Swaps in a minibinder against a DNA-binding transcriptional regulator

The target is a DNA-binding transcriptional regulator from Gammaproteobacteria.

Target sequence: MDIFISKKMRNFILLAQTNNIARAAEKIHMTASPFGKSIAALEEQIGYTLFTRKDNNISLNKAGQELYQKLFPVYQRLSAIDNEIHNSGRRSREIG

Starting binder: PLTYEQLKRMRGGIVRNMADRLREAERNGRLRPELMAEAREIFDEIAAYFLRLVDEQAAAERRQ

Predicted starting complex, target first:
Amino acid sequence: MDIFISKKMRNFILLAQTNNIARAAEKIHMTASPFGKSIAALEEQIGYTLFTRKDNNISLNKAGQELYQKLFPVYQRLSAIDNEIHNSGRRSREIG
Amino acid sequence: PLTYEQLKRMRGGIVRNMADRLREAERNGRLRPELMAEAREIFDEIAAYFLRLVDEQAAAERRQ
Repeated sequence: MDIFISKKMRNFILLAQTNNIARAAEKIHMTASPFGKSIAALEEQIGYTLFTRKDNNISLNKAGQELYQKLFPVYQRLSAIDNEIHNSGRRSREIG
Repeated sequence: PLTYEQLKRMRGGIVRNMADRLREAERNGRLRPELMAEAREIFDEIAAYFLRLVDEQAAAERRQ
């Protein structure tokens, strides 16, 4: 499924959409701890935080919003390609 | 705003990872050529975007 999209990018998108580490992790059958570590690793690789915590909420900061706006359309287009691959049987030469 | 070095690291982490995945998909030959071409077009678009961000920030820091 994740031919063109890294796990770190997928996890970033999921957290941006759910604003909740546990909920985001549940969508991909992970626990909160390794999910949170994946987000922290992305932020460390970049050298900048992408999320803010306020009153038990987690949300994109300004840099995170800018990254999300650019990455989400890319994520959607690549996910559509992944889905086309999975919907076409390899035994069938037909791809819709 | 992100510094030149931070933008370079962001581009490296995102663009290099996508390039590696694109190269692997090409090597495996599992995608139809038209799907492969579409994926390459998407990659080129995001790579160009990050390159522009890096160049713009480099120019801004040179004026400092």

All structures and outcomes here are computed predictions, with no experiment to confirm them.

1. Problem: In what direction, if any, would Q6E with Y49E move predicted binding?

Solution: Sharply downward. In the starting binder, the first parent sequence, Gln6 hydrogen-bonds to the target's Gly47 backbone and rests against its Tyr48, while binder Tyr49 lies against target Lys70. The variant has no reliable pose. Glutamate may replace that packing poorly, though neither swap is tested alone.

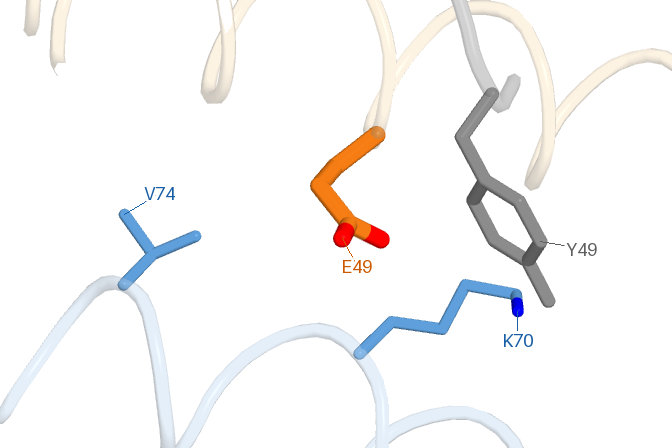
Y49E near target Lys70 and Val74, with the old side chain gray, the new one orange and target residues blue. In every panel, a dashed line is a polar contact in that particular model; the discussion ignores those that don't recur across predictions.

2. Problem: True or false: Q6E with I46S would boost predicted affinity.

Solution: False; computed affinity falls, and the binder's placement becomes uncertain. Besides changing Gln6, this step removes binder Ile46, which contacts target Lys70 and Val74. Serine is probably too small and polar to cover that surface.

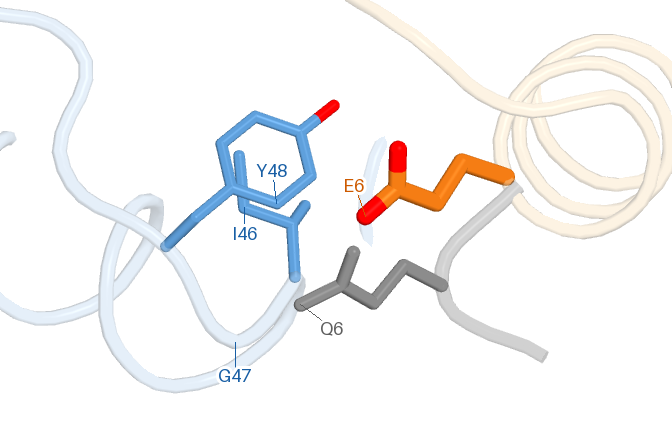
Q6E beside target Ile46, Gly47 and Tyr48.

3. Problem: What would you expect E38F to do to binding strength, if anything?

Solution: It is predicted to weaken binding greatly. Glu38, on the binder's second helix, leans on target Ile81. A rigid aromatic ring may fit badly there despite the hydrophobic neighbor, but no dependable pose shows the cause.

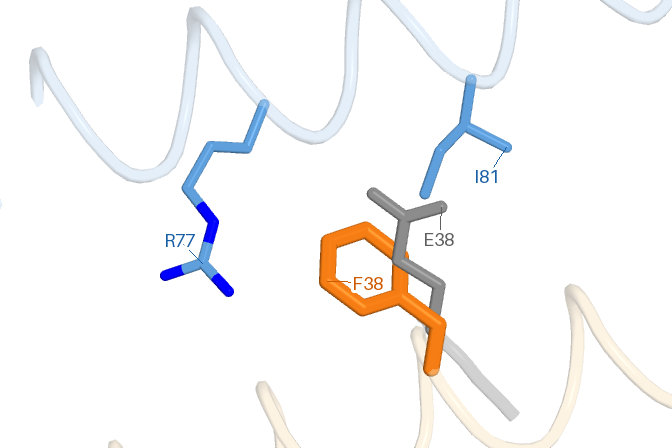
E38F overlaid on the parent's pose, near target Arg77 and Ile81.

4. Problem: Could R9P with R30E boost affinity?

Solution: No, modelled binding drops steeply, leaving no trustworthy pose. Binder Arg9 only grazes target Glu44 through Gly47, and the binder's loop residue Arg30 sits near target Arg90. Glutamate should ease that repulsion, so one plausible cause is proline disrupting the first helix.

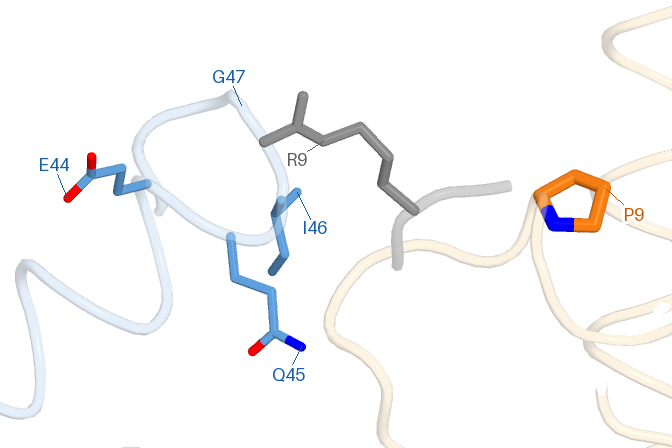
R9P overlaid on the parent's pose, near target Glu44 through Gly47.

5. Problem: Is a variant with R9M, M10E and R21K worth synthesizing for tighter binding?

Solution: No, it is predicted to bind far worse and cannot be placed reliably. Binder Met10 touches target Ile46 and Leu67, an unfavorable setting for a charge. Binder Arg21 lies along target Ile3 through Ser6 and hydrogen-bonds to the Asp2 and Ile3 backbone, which lysine may not reproduce. The swaps' separate effects are unknown.

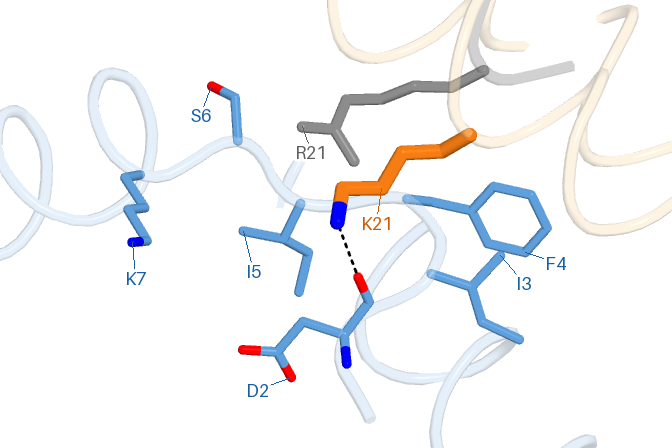
R21K alongside target Asp2 through Lys7.

6. Problem: Suppose R9Y and I42N are introduced. What happens to binding?

Solution: Predicted binding decreases, with no clear pose. Binder Arg9 makes only glancing contact, but Ile42 sits against target Arg77 and Leu78. Polar asparagine may sacrifice that packing, although the tyrosine could also contribute.

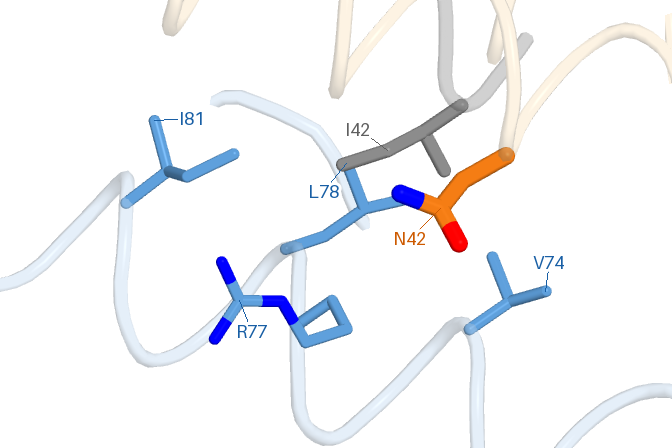
I42N among target Val74, Arg77, Leu78 and Ile81.

7. Problem: Which way, if any, would R9M, L22K and I42L move predicted binding?

Solution: Far downward, and the pose is unresolved. Alongside the Arg9 swap, lysine puts a charge where binder Leu22 brushes target Phe4, and leucine changes the shape facing target Arg77 and Leu78. Any of these might be responsible.

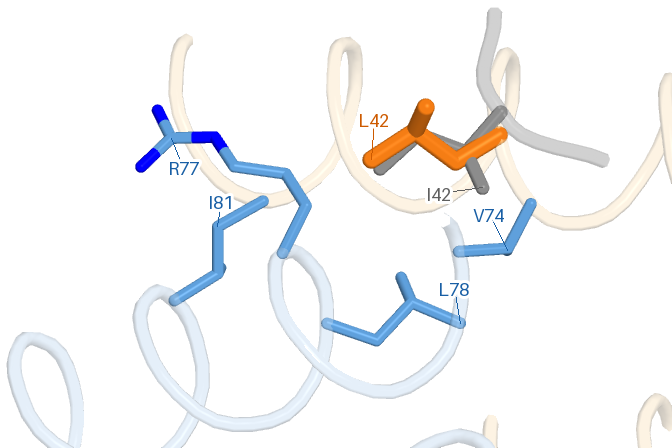
I42L among target Val74, Arg77, Leu78 and Ile81.

8. Problem: True or false: E38R would raise predicted affinity.

Solution: True, computed affinity goes up. Binder Arg38 keeps the contact with target Ile81 and adds a salt bridge to target Glu84. Its flexible stem and positive tip seem to suit this site in a way that neither glutamate nor phenylalanine does. This variant becomes the parent sequence.

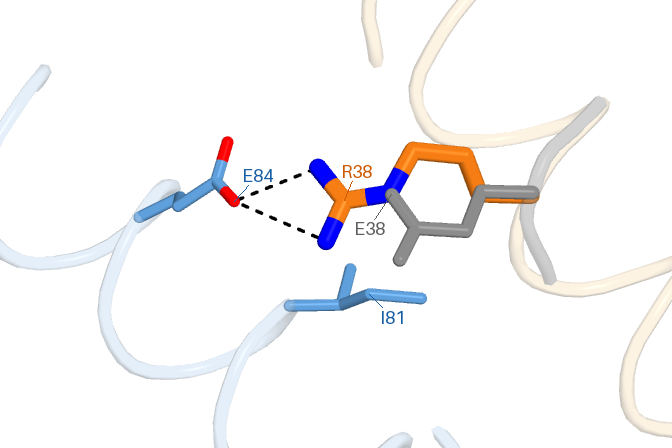
E38R beside target Ile81 and Glu84.

9. Problem: What would you expect R9A with I46K to do to binding strength?

Solution: They are predicted to weaken it severely, and no credible pose emerges. In the parent sequence, Arg9 now hydrogen-bonds to the target's Glu44 backbone, and binder Ile46 meets target Val74. Alanine's side chain cannot make that bond, and lysine probably suits the nonpolar valine poorly.

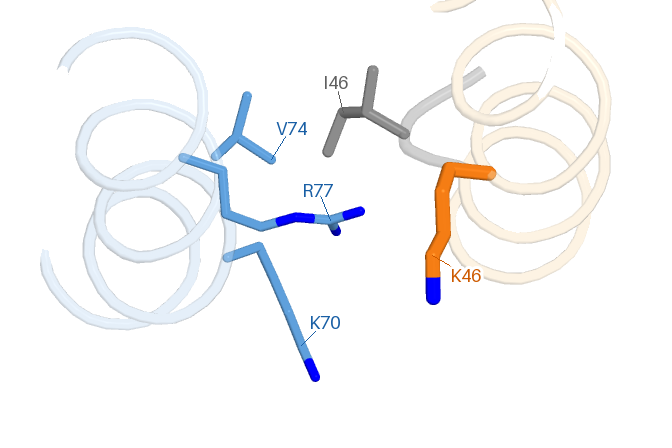
I46K overlaid on the parent's pose, near target Lys70, Val74 and Arg77.

10. Problem: Could Q6L with N17H boost affinity?

Solution: Yes, modelled binding improves. Binder Leu6 retains the contact with target Tyr48 and also reaches target Ile46. Where Asn17 only skims target Ser6, His17 fits against Ile5 and Ser6 and hydrogen-bonds to the Phe4 backbone. The pose shifts, bringing binder Leu2 onto target Glu66 and Lys70, while binder Met10, Met18 and Arg21 lose their respective links to target Ile46, Met9 and Asp2. The gain may come from either swap or from the rearrangement. Both swaps enter the parent sequence.

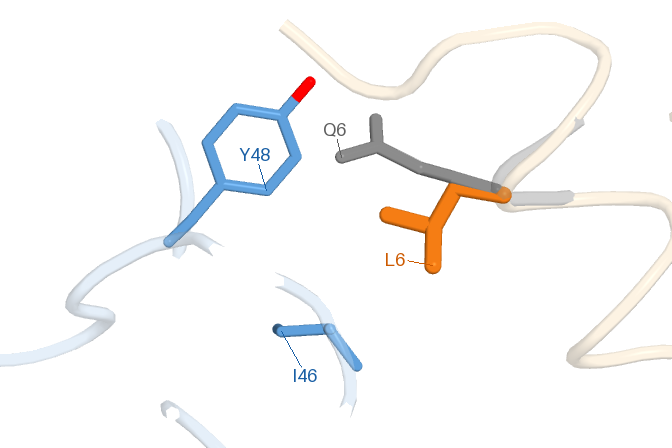
Q6L near target Ile46 and Tyr48, with the old binder overlaid on the new pose.

11. Problem: Is a variant with M18F and L31F worth making for tighter binding?

Solution: No, it is predicted to bind worse. Binder Phe18 keeps target Leu78 and adds Phe4, while binder Phe31 keeps target Ile85 and adds Ile3. Binder His17 loses its hydrogen bond to Phe4. These contacts do not clearly explain the decline, though the rings may be too bulky.

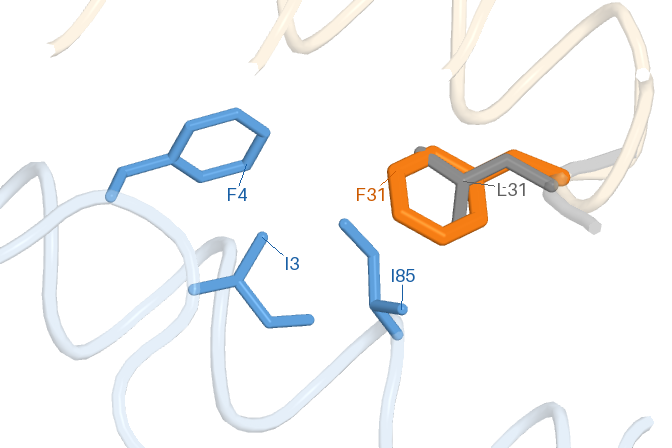
L31F near target Ile3, Phe4 and Ile85.

12. Problem: If A39V and I46A are introduced, what happens to binding?

Solution: Predicted binding decreases greatly, and the pose becomes unreliable. Binder Ala39 nestles against target Phe4, and binder Ile46 now covers target Val74 and Leu78. Valine may crowd the first site, while alanine may leave a gap at the second.

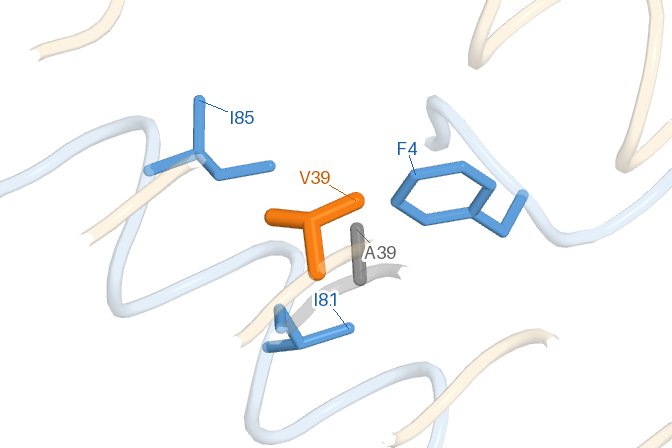
A39V near target Phe4, Ile81 and Ile85.

13. Problem: In what direction, if any, would M18I move predicted binding?

Solution: It stays about level. Binder Ile18 contacts target Leu78 just as methionine does, suggesting that either nonpolar chain serves. The parent sequence keeps Met18.

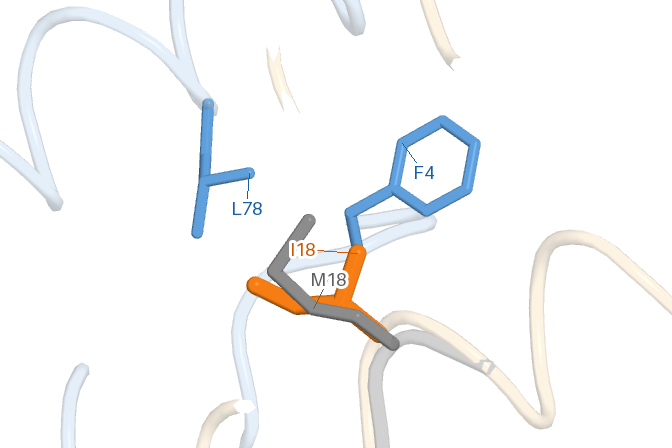
M18I near target Phe4 and Leu78.

14. Problem: True or false: M10V with R32S would boost predicted affinity.

Solution: True, computed affinity rises. Binder Val10 holds on to target Leu67 but gives up Leu71. In the binder's loop, Arg32 hydrogen-bonds to target Ser88 yet lies near target Arg91, whereas Ser32 makes no lasting contact. Binder Thr3 gains a hydrogen bond to target Tyr48, and binder Arg9 meets target Ile46 and bonds to its backbone. Reduced repulsion or a better-seated first helix could explain the gain. Both swaps are kept.

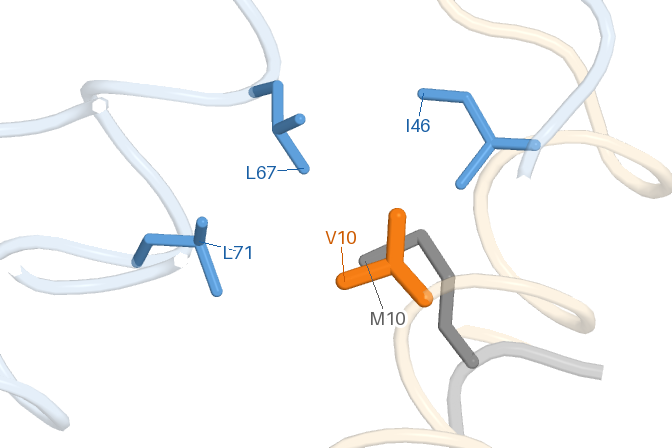
M10V near target Ile46, Leu67 and Leu71.

15. Problem: What would you expect P1S to do to binding strength, if anything?

Solution: Next to nothing, according to the prediction. At the binder's N-terminus, Pro1 grazes target Lys62, Ala63 and Glu66. Ser1 settles against Lys62, while binder His17 loses its bond to the target's Phe4 backbone. The parent sequence is unchanged.

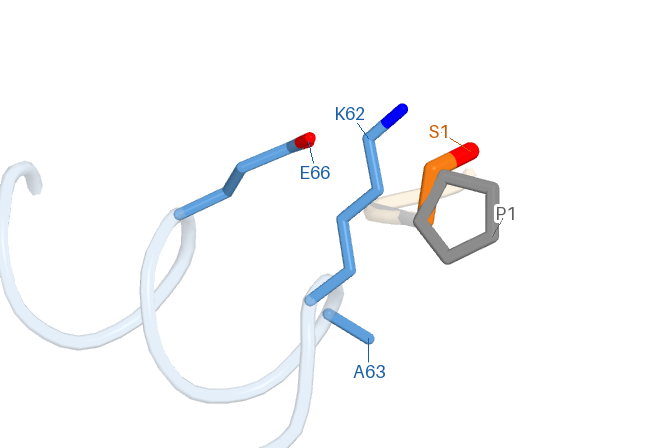
P1S near target Lys62, Ala63 and Glu66.

16. Problem: Could P1S, I14V and V54L together boost affinity?

Solution: Yes, predicted binding strengthens. Binder Ser1 again meets target Lys62, Val14 touches target Met9 as isoleucine does, and binder position 54 has no steady contact either way. Binder Leu6 gains target Leu67, Arg38 adds packing against target Glu84, and His17 moves its hydrogen bond from target Phe4 to the Ile3 backbone. Since P1S alone changes little, the other swaps or the combination probably matter, perhaps indirectly. All three are kept.

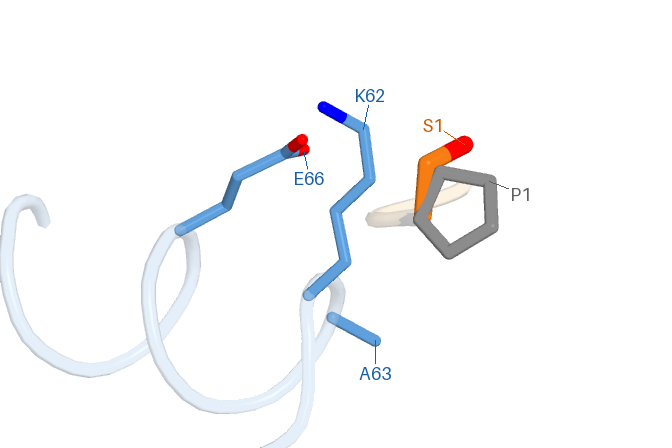
P1S with target Lys62, Ala63 and Glu66.

Step 16 gives the best design, predicted to bind far better than the start. It carries P1S, Q6L, M10V, I14V, N17H, R32S, E38R and V54L.

Final binder: SLTYELLKRVRGGVVRHMADRLREAERNGRLSPELMARAREIFDEIAAYFLRLLDEQAAAERRQ

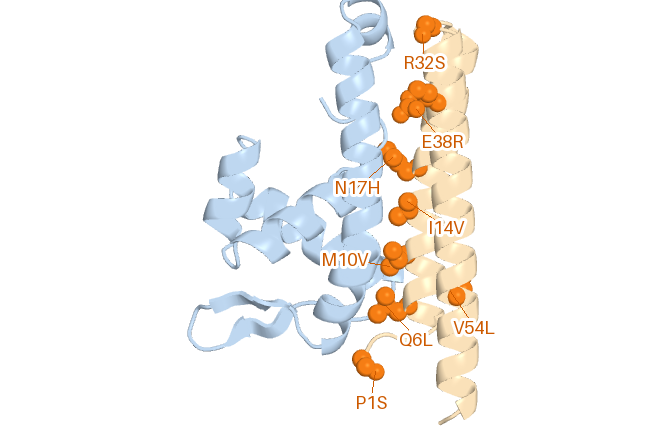
The final complex, with the target pale blue, the binder pale orange and side chains that differ from the start as orange spheres.

The predictions favor aliphatic side chains of moderate size against this target's nonpolar surface. On the binder's first helix, Leu6 and Val10 together cover target Ile46, Tyr48, Leu67 and Leu71, Val14 meets Met9, and methionine or isoleucine at position 18 meets Leu78. On the second, Ile42 and Ile46 cover target Val74, Arg77, Leu78 and Ile81, with small Ala39 against Phe4 and aromatic Tyr49 against Lys70.

Around this core, they favor a positive side chain at binder position 38, where arginine pairs with target Glu84 and gives the only gain traced to a single swap. The best design also pairs Glu45 with target Arg77 and uses Arg9 and His17 to hydrogen-bond to the target backbone.

They disfavor phenylalanine at binder position 38. On the weaker evidence of combined swaps, they also discourage shrinking or charging binder Ile46, replacing Ile42, placing charges at positions 10, 22 or 49, adding rings at 18 and 31, and putting proline in the first helix.